Scientist: Which surface does this minibinder cover on its target, a fimbrial protein from Serratia marcescens?

Target: MKVRNCWQCFSSLALGIIVPGVWASNSMLTVSVTVPAPVCIINGNQPVEVDFGQVLAHRVNGDNYRRQVNYSVSCPNDYKNAMKIQLDGKAAEFDPEVLDTSISGLGIRLFNGDGKLPVSSWLNFTYPNAPILYAAPVKQENATLVYGEFSAVAMMRVVYQ

Starting binder: MEISFDLPKKALKEFNKQFKNGSSPLIIHSKDKKSDKEKRILIADFVLKTAYDLFKKYSDEFTEEEKEKIEKKFKKGFEEIKKESQ

Co-folded model of the target and the binder:
Amino acid sequence: MKVRNCWQCFSSLALGIIVPGVWASNSMLTVSVTVPAPVCIINGNQPVEVDFGQVLAHRVNGDNYRRQVNYSVSCPNDYKNAMKIQLDGKAAEFDPEVLDTSISGLGIRLFNGDGKLPVSSWLNFTYPNAPILYAAPVKQENATLVYGEFSAVAMMRVVYQ
Amino acid sequence: MEISFDLPKKALKEFNKQFKNGSSPLIIHSKDKKSDKEKRILIADFVLKTAYDLFKKYSDEFTEEEKEKIEKKFKKGFEEIKKESQ
């Protein structure tokens, strides 16, 4: 049995110094991101549009001018079907359930079928049977609306449960 | 149209979550049909406002000098959108 001389037990020269890592607490970066997950495609990658046409301010009541939100959802076949959908946006100041518009005192009420759908709330569904959604303009009680065009933007999101 | 902005790392994570795949803008308007340019302006304004709100939410992590730089870039973006809408 040959015992080797243990000259190399003293590798002590480099060990005492662990340099602390980076000093940078950079909380801002410009980053390019690639998303690899299987994804649903909404409306063939086109914006979903609701065009109310001409809207008469005195006829706005949360039911008049009701329009269907026409959209499509296409998801990968080889994944799960339990989904949820959201119409996310800024709530109107006068009503937290209503989507804000470019006109003070005017909002958009969203619907799941006959029921109200609060803005930014999540709605469960089973792909491919996407919910039938509607939108209608609604005004604040006693508001004097400025005549003119209005617009609103939200983000439609579809995700797995 | 192309808009550019800087976000804190935490705000960027939340921004990407809001705009990742499986999302699409919903544009709602009155009056006659909007042109493709007008729709792109509405979407750009929404994206930039969303990014700005997220910056404000997480801005505590920055020095005043860093905040000023970021604010200036947002201001330029909003000015570009305004110019495009004329």
């Amino acid at each position: 049995m040959k015992v080797r001389n243990c000259w190399q037990c003293f590798s002590s020269l480099a060990l005492g110094i662990i340099v602390p890592g980076v000093w940078a607490s950079n909380s801002m970066l410009t980053v390019s991101v690639t998303v690899p997950a299987p994804v649903c495609i909404i409306n063939g990658n086109q914006p979903v549009e609701v065009d109310f046409g001409q809207v008469l301010a005195h006829r706005v009541n949360g039911d008049n001018y009701r329009r269907q939100v026409n959209y499509s959802v296409s998801c990968p076949n080889d994944y799960k079907n339990a989904m949820k959908i959201q119409l996310d946006g800024k709530a109107a100041e006068f009503d937290p359930e209503v989507l804000d518009t470019s006109i003070s005192g005017l909002g958009i009420r969203l619907f799941n079928g006959d029921g109200k759908l609060p803005v930014s709330s999540w709605l469960n569904f089973t792909y491919p049977n996407a919910p039938i959604l509607y939108a209608a303009p609604v005004k604040q009680e006693n508001a004097t609306l400025v005549y003119g065009e209005f617009s609103a933007v939200a983000m439609m999101r579809v995700v797995y449960q | 149209m192309e808009i550019s902005f800087d976000l804190p790392k935490k705000a960027l994570k939340e921004f990407n979550k809001q705009f990742k795949n499986g999302s699409s803008p919903l544009i709602i308007h009155s009056k006659d049909k909007k042109s493709d340019k007008e729709k792109r302006i509405l979407i750009a304004d929404f994206v930039l406002k969303t990014a700005y709100d997220l910056f404000k939410k997480y801005s505590d992590e920055f020095t005043e000098e860093e905040k000023e730089k970021i604010e200036k870039k947002f201001k330029k973006g909003f000015e570009e959108i305004k110019k495009e809408s004329q």

Colleague: Mainly a groove between target strands, around V48–D51 and S151–R157. Binder residues 24–29 form a strand that pairs with both sides, with helices alongside. All structures and binding changes here are computed, not measured.

Scientist: What happens to binding with E2Y/L7W?

Colleague: It probably improves, making this the baseline. In the binder's opening loop, L7 only grazes target M28 and L29, whereas the larger W7 rests against L29. Position 2 has no lasting contact either way. Added nonpolar contact may help, but the pose also shifts.

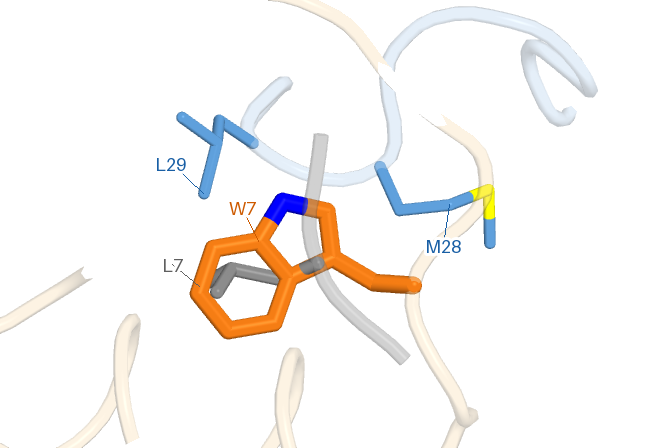
L7W near target M28 and L29, with the old side chain gray, the new orange and target residues blue. Each close-up shows one of several predicted models, with close polar atoms joined by dashes; only those that persist from model to model count as bonds in the text.

Scientist: How does Y2P/I3L compare with that baseline?

Colleague: It probably outperforms it, and both mutations stay. Binder P2 remains off the target, while position 3 trades a faint touch on target L29 for others on G16 and I17. The binder repositions, bringing its R40 against target F10. These contacts explain little.

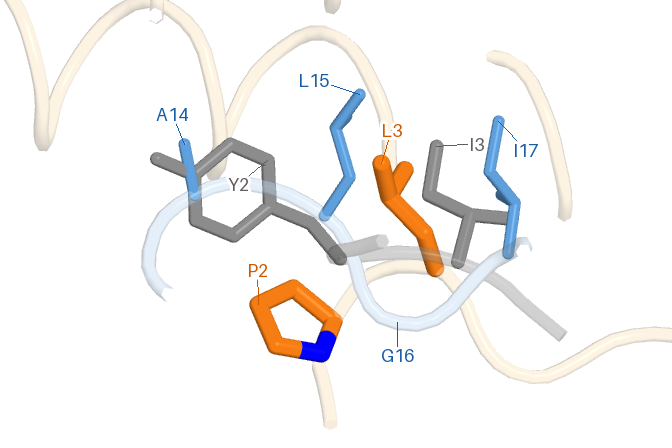
I3L and Y2P with target A14, L15, G16 and I17.

Scientist: Could N21R/F46I cost the binder some grip?

Colleague: Yes, the predicted grip loosens sharply, so the baseline stands. Binder loop residue N21 lies against target V39, and F46, in the second helix, covers target V153, A154 and M155. Isoleucine may cover that patch poorly, but no reliable placement emerges to check.

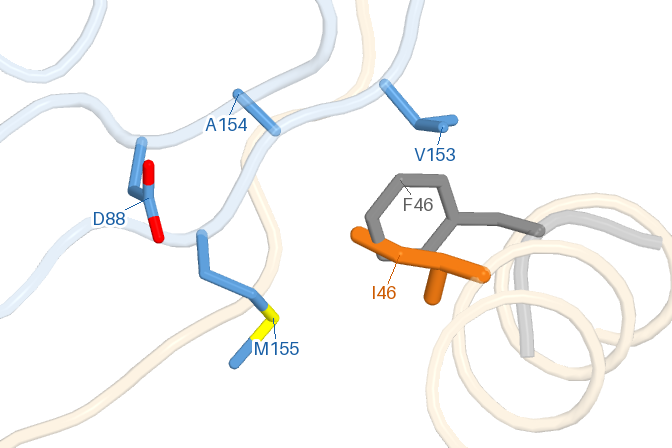
F46I with target D88, V153, A154 and M155.

Scientist: Describe how the L3I/F19Y candidate binds.

Colleague: Far more weakly, by prediction, with no trustworthy pose, and it is dropped. Binder L3 only brushes the target, while loop residue F19 contacts target W7 and M155. Since I3 restores the starting residue, I suspect tyrosine's hydroxyl suits those nonpolar neighbours badly.

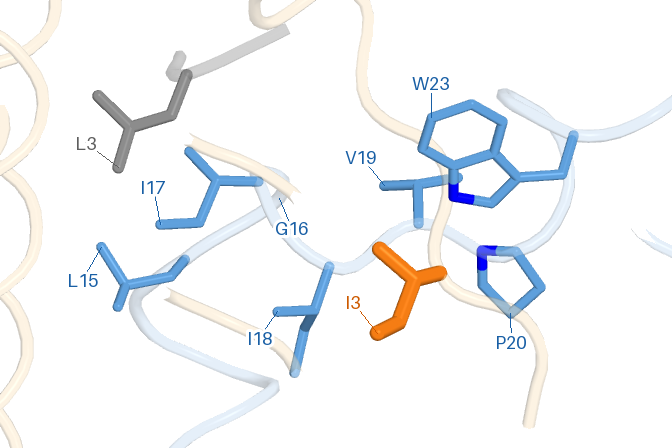
L3I, laid onto the earlier design's pose, with target L15–P20 and W23.

Scientist: What does K34N/L42H do to binding?

Colleague: It probably deteriorates greatly, so neither is kept. Binder loop residue K34 forms a salt bridge with target E149, and helix residue L42 leans on target S151. Losing the charge or adding a polar ring could hurt, but the new arrangement is too uncertain to tell.

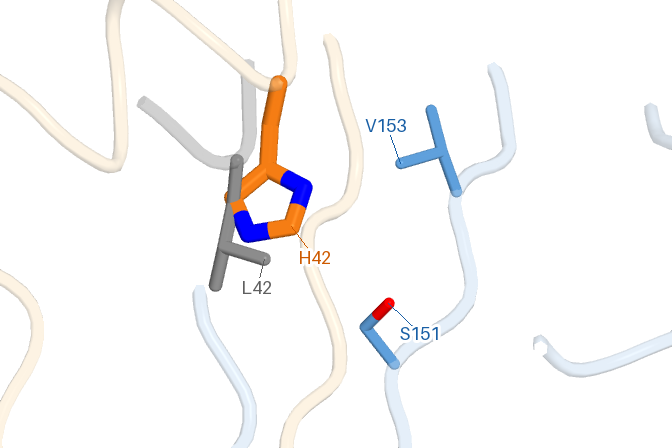
L42H with target S151 and V153.

Scientist: Evaluate I27Q/F46M against the baseline.

Colleague: It probably falls far short and is discarded. Binder strand residue I27 touches target P47 and backbone-bonds to V48 and V50. Glutamine is polar and less inclined to form strands, while methionine replaces F46's flat ring with a flexible chain. Either might explain why no dependable complex appears.

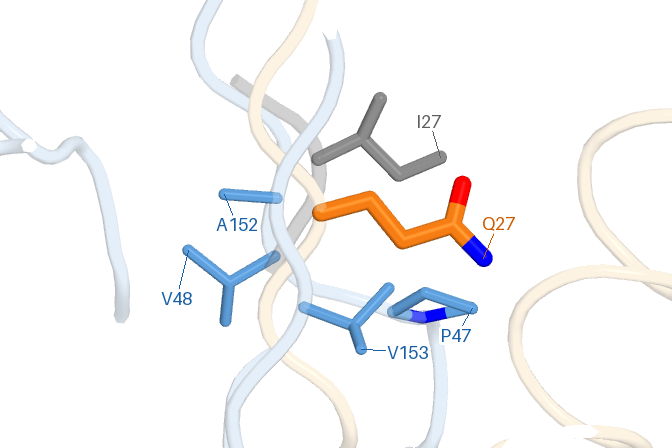
I27Q with target P47, V48, A152 and V153.

Scientist: Could S24N/L26I loosen the grip?

Colleague: No, the predicted grip stays about the same, as does the baseline. Both strand positions keep their backbone pairing. Binder N24 adds a hydrogen bond to target I42's backbone. I26 still contacts target V48 and L87, exchanging side-chain contact with A154 for M156.

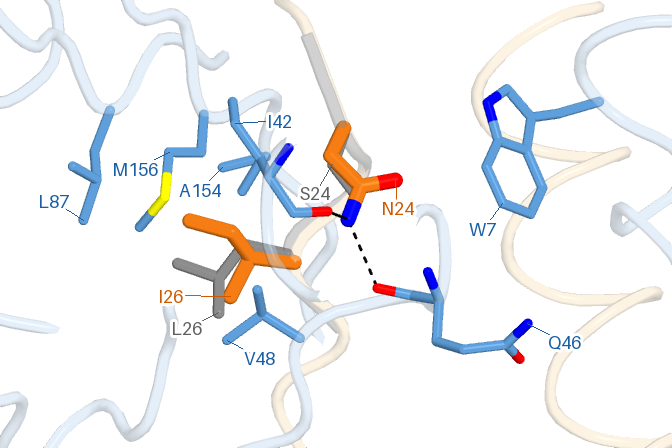
S24N and L26I with target W7, I42, Q46, V48, L87, A154 and M156.

Scientist: How does the Q18M/R40E candidate bind?

Colleague: More tightly, the prediction says, and it becomes the baseline. Both helix positions keep their partners: binder 18 with target R157, and 40 with target F10. As the pose shifts, binder K31 backbone-bonds to target G53, and binder D32 no longer sits near the like-charged target D51. Those indirect changes may account for it.

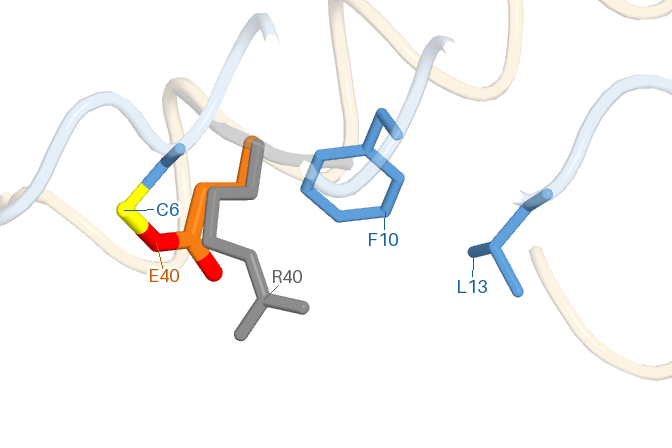
R40E with target C6, F10 and L13.

Scientist: What happens with K31G alone?

Colleague: Binding probably improves, and G31 is carried forward. This loop position loses its packing against target E149 but keeps its backbone bond to target G53, while binder D32 gains a backbone hydrogen bond to E149. Glycine's flexibility plausibly lets the loop settle better.

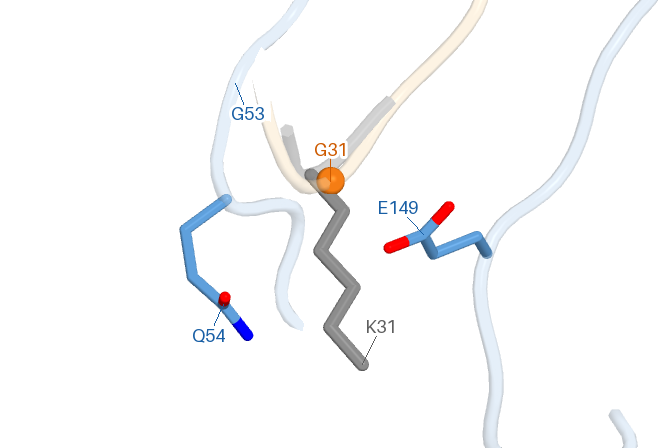
K31G with target G53, Q54 and E149.

Scientist: How does S24N by itself compare?

Colleague: It probably matches the baseline and is not adopted. Asparagine keeps serine's contacts with target I42, Q46 and M156, again adding the bond to I42's backbone. However, the pose shifts and binder P25 leaves target P47, perhaps cancelling any benefit.

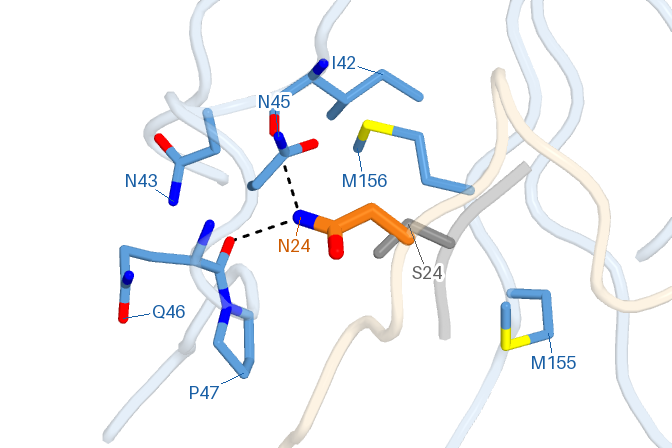
S24N with target I42, N43, N45, Q46, P47, M155 and M156.

Scientist: Could I27K/V47T weaken the hold?

Colleague: Yes, drastically in the prediction, with no credible placement, so the baseline remains. Binder helix residue V47 has no stable target contact, though threonine could disturb the fold. Lysine puts a charge where binder I27 meets target P47. As with glutamine, polarity there is suspect but not isolated.

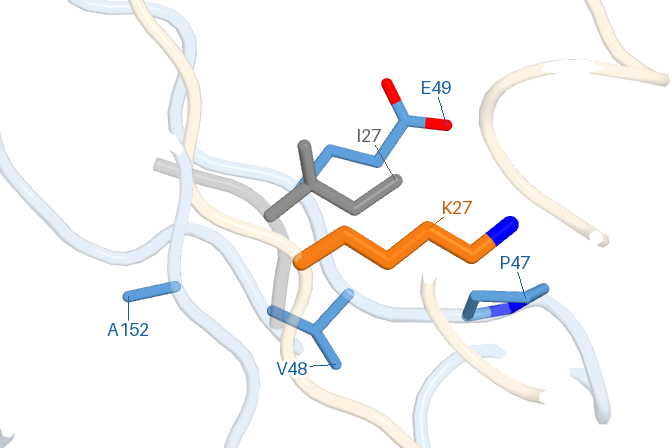
I27K with target P47, V48, E49 and A152.

Scientist: Describe binding with P2H/S30Q.

Colleague: It is expected to be weaker, and both are dropped. Unlike P2, binder H2 skims target G16, I17 and V22. Just past the binder's strand, Q30 retains serine's contacts with target V55 and F150 and adds F52. The pose moves, but the contacts don't explain the decline.

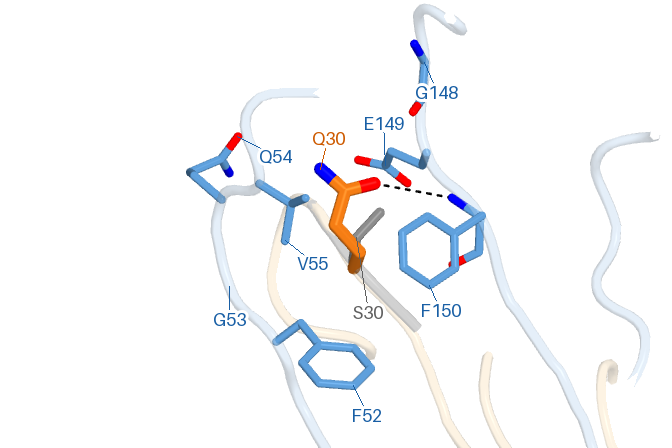
S30Q with target F52–V55 and G148–F150.

Scientist: What does N21P/I27V do?

Colleague: Binding probably improves, giving a new baseline. Binder V27 loses contact with target P47 but keeps the backbone pairing, consistent with valine's liking for strands. P21, like N21 in the baseline, hardly reaches target V39. Nearby, binder G22 loses its bond to target V158, but binder K17 gains a backbone bond to target R157, and M18 settles against target D88 and M155. Proline may reshape the loop, though neither mutation is isolated.

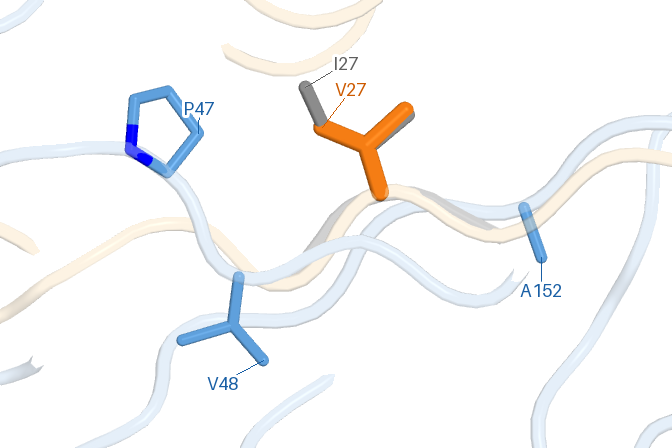
I27V with target P47, V48 and A152.

Scientist: Evaluate F19T/K34G.

Colleague: It probably underperforms badly and is set aside. Binder position 19 leaves target M155 for W7 and S11, and G34 cannot form lysine's salt bridge with target E149. Binder M18 loses its D88 contact and R157 bond, and binder D53 its salt bridge with target K90. Gains at binder 21–23 apparently cannot compensate.

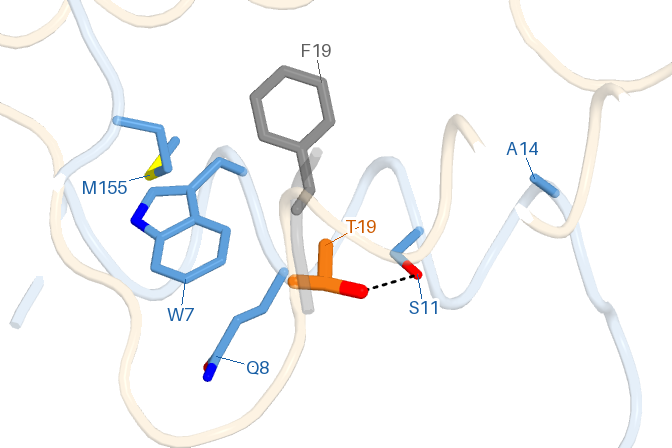
F19T with target W7, Q8, S11, A14 and M155.

Scientist: Could K20G/L26V cost some grip?

Colleague: No, predicted binding is about level, so the baseline holds. Binder loop position 20, previously unengaged, gains a backbone bond to target Q8. The shorter V26 keeps its pairing and target V48, swapping packing on L87 and A154 for M156. A salt bridge from binder K33 to target D51 appears as D53's to K90 disappears, so gains and losses may balance.

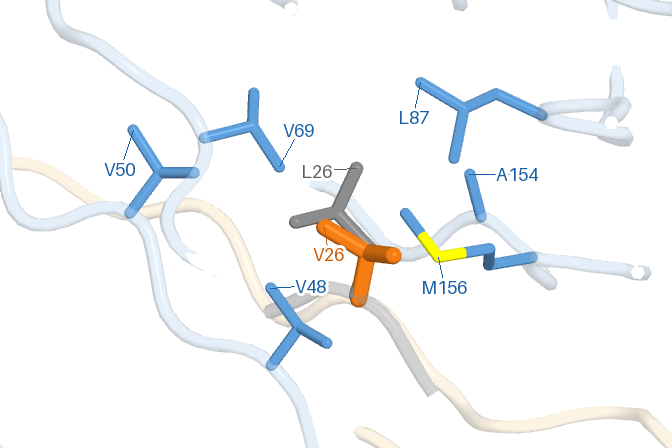
L26V with target V48, V50, V69, L87, A154 and M156.

Scientist: Which design is best overall?

Colleague: The one carrying E2P/I3L/L7W/Q18M/N21P/I27V/K31G/R40E. Its interface is confidently modelled, and its predicted binding is far better than the starting binder's.

Final binder: MPLSFDWPKKALKEFNKMFKPGSSPLVIHSGDKKSDKEKEILIADFVLKTAYDLFKKYSDEFTEEEKEKIEKKFKKGFEEIKKESQ

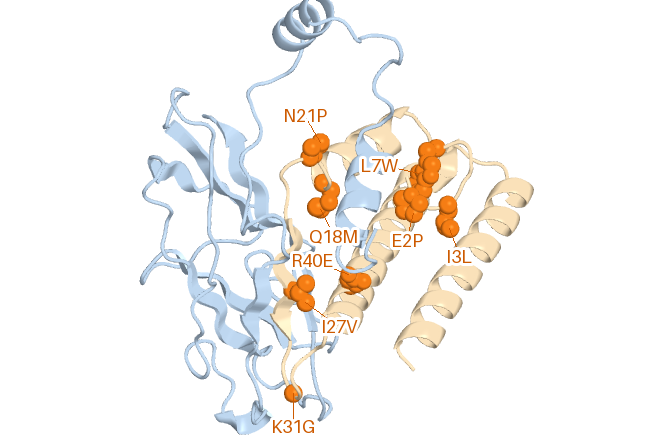
The final complex, target pale blue and binder pale orange, with side chains that differ from the start as orange spheres.

Scientist: So what does this target want?

Colleague: The predictions favor a binder strand at 24–29, backbone-paired along both sides of the groove. It carries an aliphatic residue at 26 facing target V48, and I28 against target V50, F52, I108 and A152. Position 27 suits valine or isoleucine, and 24 accepts serine or asparagine. Just beyond the strand, glycine is favored over lysine at 31.

Around that, the best design keeps binder F19 and F46 on target M155, L42 on target S151, and complementary charges: binder K34, K39 and D53 opposite target E149, E49 and K90. The predictions caution against polar residues at 27 and replacing F19, K34 or F46, though each of those warnings comes from paired mutations.